Nanobody design against the S4 domain of a tyrosine--tRNA ligase

A tyrosine on a strand of the target meets both CDR1 and CDR2 of the starting nanobody. The target is the S4 RNA-binding domain of tyrosine--tRNA ligase from Streptococcus pneumoniae. All structures and binding outcomes here are computed, not measured.

Target sequence: NNIVELLVSSGIVNSKRQAREDVQNGAIYVNGDRIQDLDYVLSDADKLENELTVIRRGKKKYFVLTY

Starting nanobody: QWQLVESGGGLVQAGGSLRLSCTASGFTLSDYDMGWYRQTAGNEREWVALIFLPVFTFYADSVKGRFTISRDNAKNTVYLQMNSLKPEDTAVYYCTAMALPDGSDVPDRYWGQGTPVTVSS

That tyrosine, target Y62, touches binder D33, F52, L53 and P54. Numbering is sequential along each chain, following no antibody scheme, and edited positions always belong to the binder.

1. The first mutant combines L53G in CDR2, where leucine rests on target Y62, with L100M in CDR3, whose backbone hydrogen-bonds to target Y29. It ranks higher and becomes the working design. M100 keeps its bond, G53 makes a backbone hydrogen bond to target Y62, and binder W47 and D61 gain contact with target E49. Glycine may let CDR2 settle differently, although neither edit is tested alone.

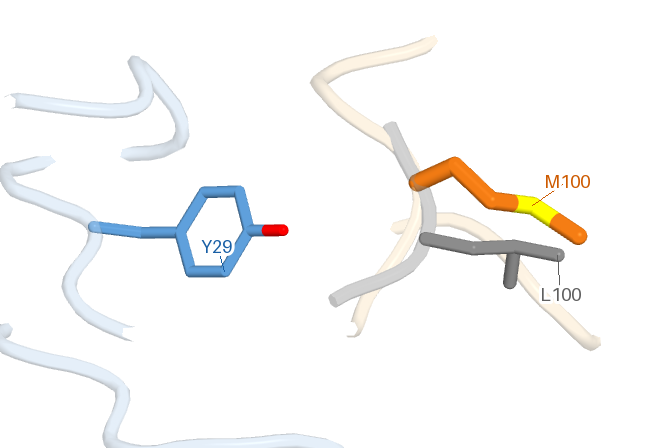
L100M beside target Y29, with the old side chain gray, the new one orange and the target blue. Dashes in these pictures mark polar contacts in a single prediction; only those that persist from model to model count as bonds in the text.

2. F52H replaces a CDR2 ring lying against target N31, V54 and Y62, while S104R alters a CDR3 serine with no regular partner. Predicted binding is far weaker. No reliable pose emerges; histidine may be too polar for this largely hydrophobic patch.

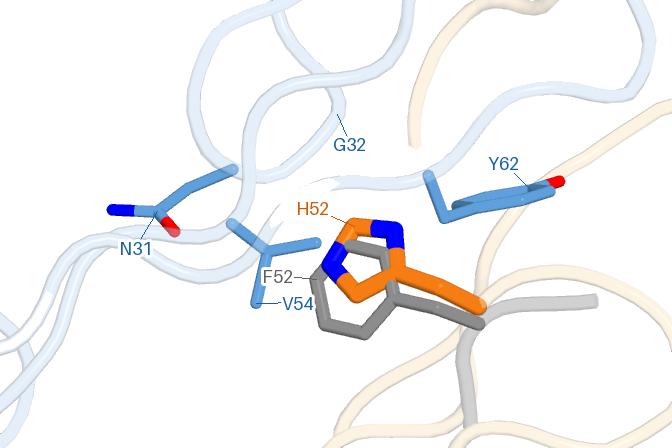
F52H with target N31, G32, V54 and Y62.

3. CDR3 receives P101M, S104G and R109Q. P101 touches target K59, and R109 forms a salt bridge with target D33 and a hydrogen bond to the backbone of target N31. The mutant ranks far lower and cannot be placed with confidence. Lost charge pairing and a floppier loop are both plausible causes.

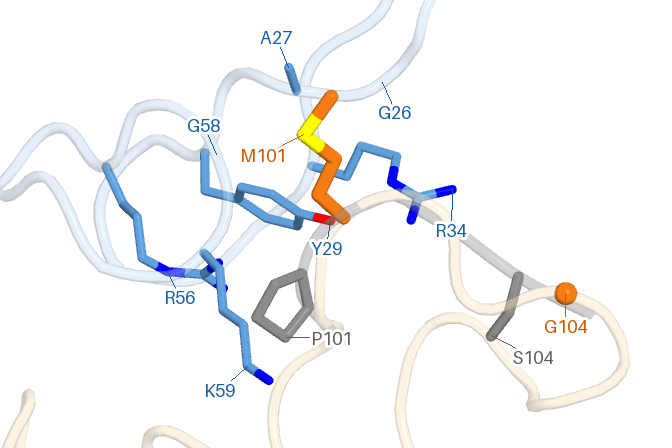
P101M and S104G among target residues including Y29, R34 and K59.

4. F52Y adds a hydroxyl to the ring facing target N31, V54 and Y62, and V106T changes a CDR3 valine that grazes target R34. The pair is inferior by the score. Its geometry is uncertain, but burying a hydroxyl without a partner could be costly.

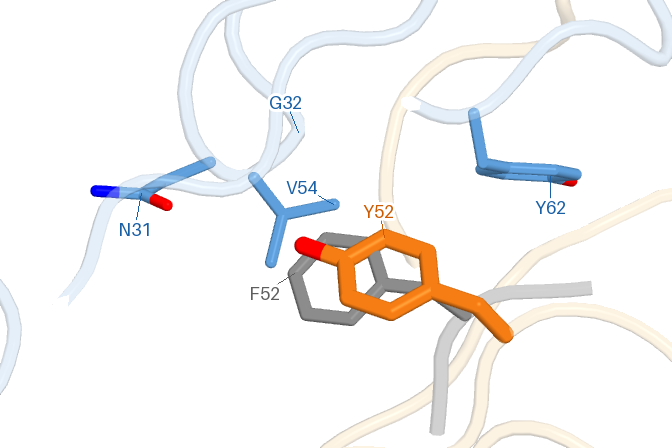
F52Y with target N31, G32, V54 and Y62.

5. L29F, at a CDR1 position without steady contact, accompanies F52V at that same patch. Together they are predicted to destabilize the complex greatly. No dependable pose results, and valine probably cannot span the surface that phenylalanine covers.

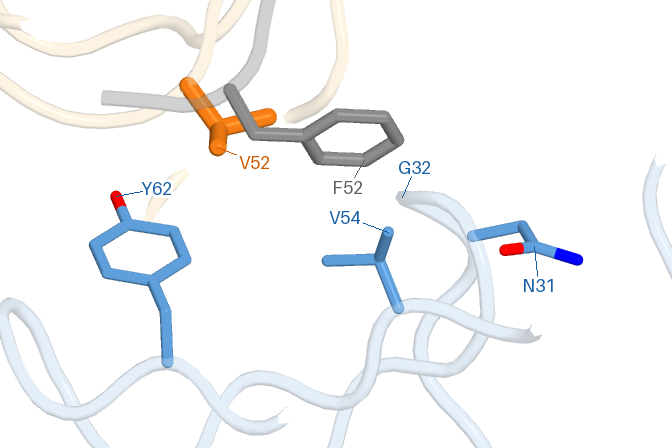
F52V with target N31, G32, V54 and Y62.

6. M98L changes the CDR3 residue lying on target G32, and S104N replaces the unengaged serine. This mutant ranks lower. L98 still meets target G32 and N104 brushes target R34, but binder R109 loses its bond to target N31. A branched side chain may shift the loop unfavorably.

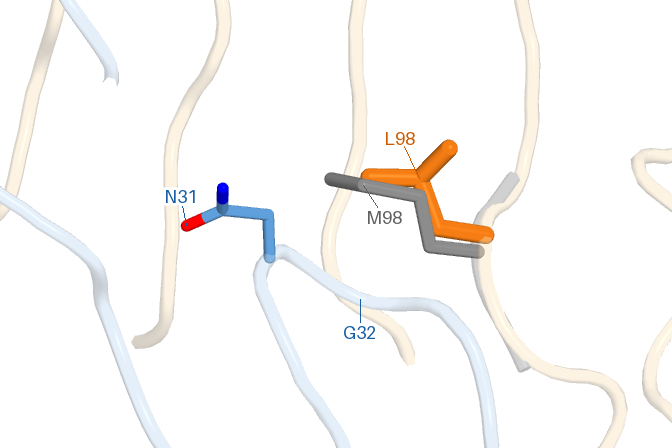
M98L beside target N31 and G32.

7. F52N puts an amide in place of the ring against target N31, V54 and Y62, while S104G removes the serine side chain. The mutant is predicted to bind far more weakly. Its placement is unresolved, and lost hydrophobic packing is a likely contributor.

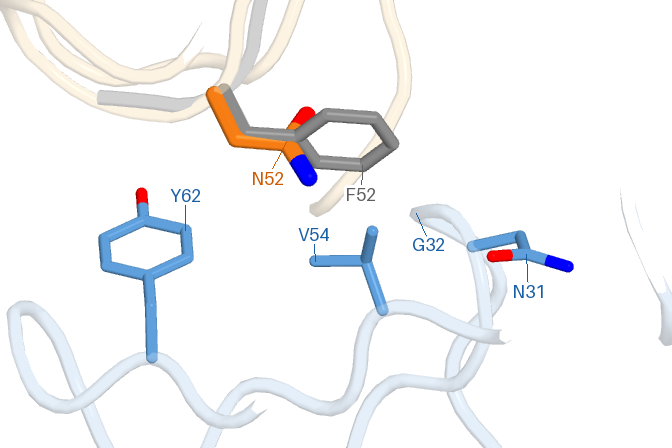
F52N with target N31, G32, V54 and Y62.

8. L50I reshapes the CDR2 contact with target L48, and R109L replaces the arginine bonded to target N31 and D33. By the score, the result is far inferior. New contacts cannot be assigned reliably, but leucine cannot form a salt bridge, which may explain part of the loss.

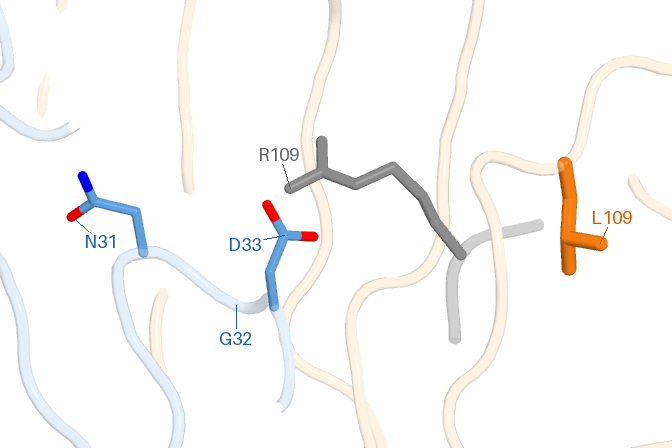
R109L laid onto the working design's pose, with target N31, G32 and D33.

9. G53K and A99W enlarge small residues. The G53 backbone bonds to target Y62, while A99 in CDR3 rests on target Y29 and bonds through its backbone to target G32 and R56. The mutant ranks lower and has no trustworthy pose. Either side chain might obstruct a close backbone approach.

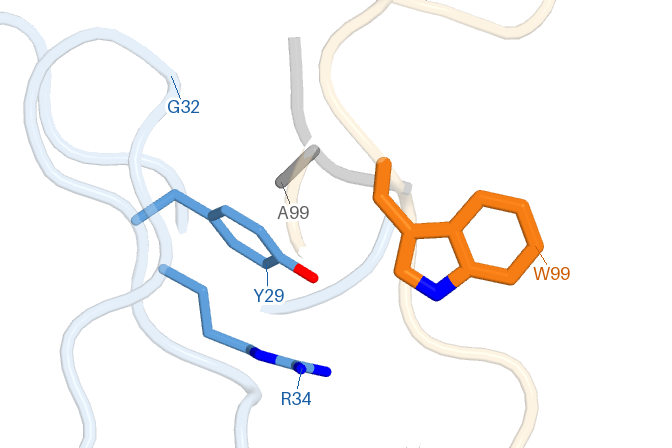
A99W with target Y29, G32 and R34.

10. L50E and F58L alter CDR2, where L50 meets target L48 and F58 covers target L52 and V54. The edits are predicted to destabilize the complex. The arrangement is uncertain, though a carboxylate presumably suits a leucine neighbor poorly.

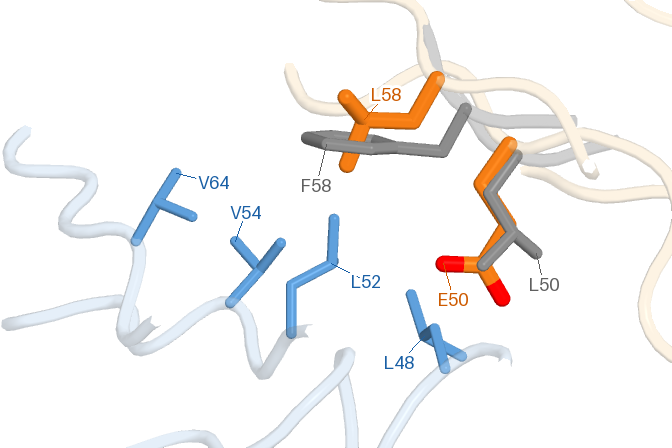
F58L and L50E with target L48, L52, V54 and V64.

11. M98H, D102N and R109Y change the CDR3 residues that meet, respectively, target G32, target K59, and target N31 and D33. Weaker binding is predicted. H98 hydrogen-bonds to the backbone of target G32 and Y109 to target D33, while N102 finds no lasting partner and binder W47 and D61 lose contacts with target E49. The new neutral bonds may not repay the lost salt bridge.

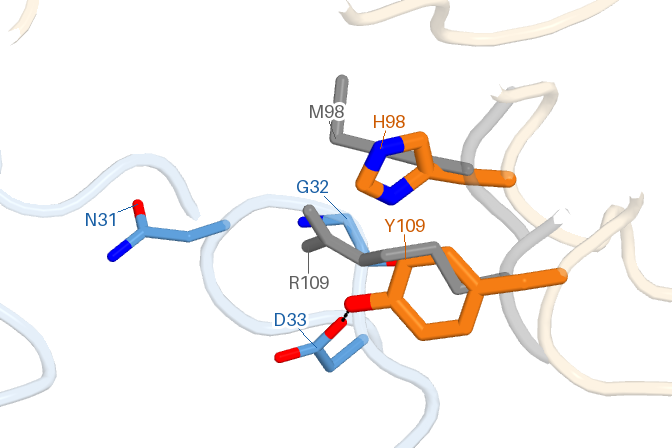
R109Y and M98H with target N31, G32 and D33.

12. F56V shrinks a CDR2 residue resting on target Y62, and D102Q neutralizes the one beside target K59. This combination ranks lower. Q102 reaches target N25 and G26, hydrogen-bonding to the former's backbone, but V56 has no steady contact. The lost packing may outweigh the gain.

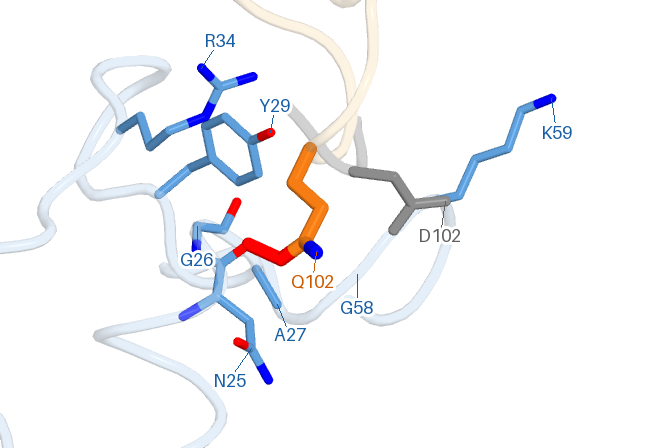
D102Q among target residues including N25, G26 and K59.

13. G53E, M98L and R109H alter the backbone partner of target Y62, the residue on target G32, and the arginine holding target N31 and D33. The mutant is inferior by the score. No pose is convincing, but histidine, shorter and mostly neutral, is probably a poor substitute for arginine.

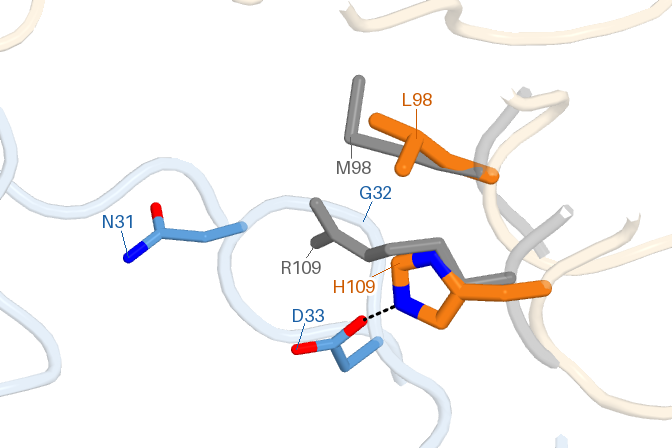
R109H and M98L with target N31, G32 and D33.

14. F58M and Y59N in CDR2 join D102M in CDR3. Beforehand, F58 lies on target L52 and V54, Y59 has no steady partner, and D102 touches target K59. The mutant is predicted to bind far more tightly and becomes the working design. M58 lies along target L48, E49 and L52, N59 grazes target E49, and M102 meets target N25 and G26. Binder F56 also shifts from target Y62 to V54. Flexible methionines may follow these loops more closely, although no edit can be credited separately.

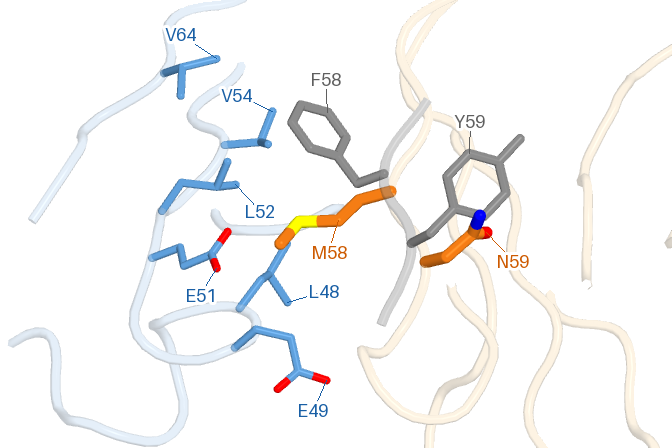
F58M and Y59N with target L48, E49, E51, L52, V54 and V64.

15. G53Y adds a ring where the backbone bonds to target Y62, and R109H replaces the salt-bridge partner of target D33. The mutant ranks far below the new working design. Y53 leans on target K60 and Y62 without the backbone bond, and H109 offers target D33 only a hydrogen bond. Added packing apparently fails to compensate for these polar losses.

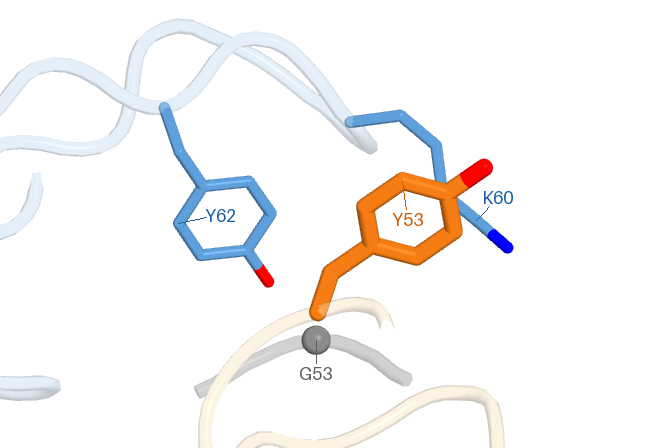
G53Y beside target K60 and Y62.

16. Y32F removes a hydroxyl from a CDR1 residue with no regular contact, and F56L replaces the ring on target V54. The pair is predicted to stabilize the complex and is carried forward. F32 remains unengaged, L56 still reaches target V54, and binder K64 gains a salt bridge with target E51. Leucine may fit better than the ring while keeping the reach that valine lacks, though an indirect effect of Y32F is also possible.

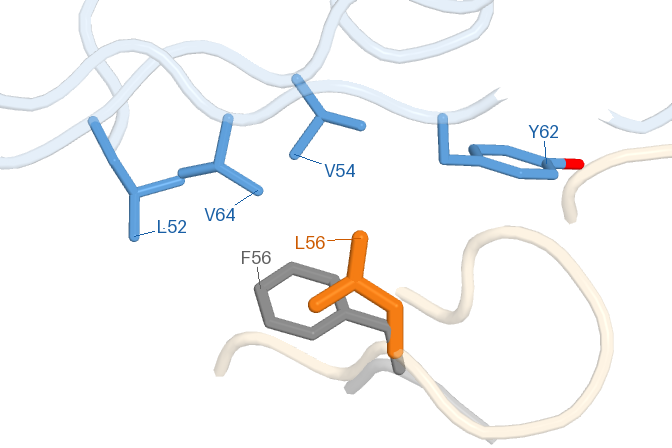
F56L with target L52, V54, Y62 and V64.

Mutant 16 is the best design overall, carrying Y32F, L53G, F56L, F58M, Y59N, L100M and D102M. It ranks far higher than the start, and its interface is modelled with confidence.

Final nanobody: QWQLVESGGGLVQAGGSLRLSCTASGFTLSDFDMGWYRQTAGNEREWVALIFGPVLTMNADSVKGRFTISRDNAKNTVYLQMNSLKPEDTAVYYCTAMAMPMGSDVPDRYWGQGTPVTVSS

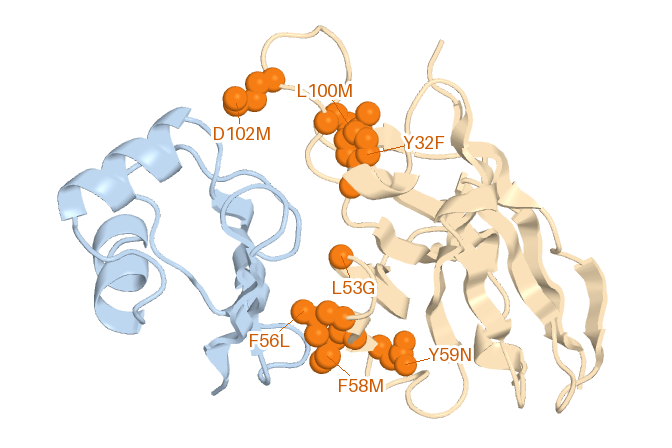
The final complex, with the target pale blue, the binder pale orange and side chains that differ from the start as orange spheres.

Because every mutant combines edits, preferences at single positions remain inferences. The predictions favor a hydrophobic CDR2 face over target L48, L52, V54 and Y62: phenylalanine at binder position 52, leucines at 50 and 56, and methionine at 58, with glycine at 53 allowing a backbone hydrogen bond. In CDR3 they favor methionines at 98, 100 and 102, a small alanine at 99, and arginine at 109 to pair with target D33. Binder D33 and K64, never edited, supply further salt bridges to target R56 and E51. The predictions argue against smaller or more polar residues at binder position 52, bulk at 53 or 99, a negative charge at 50, a side chain as short as valine at 56, and giving up the salt bridge at 109.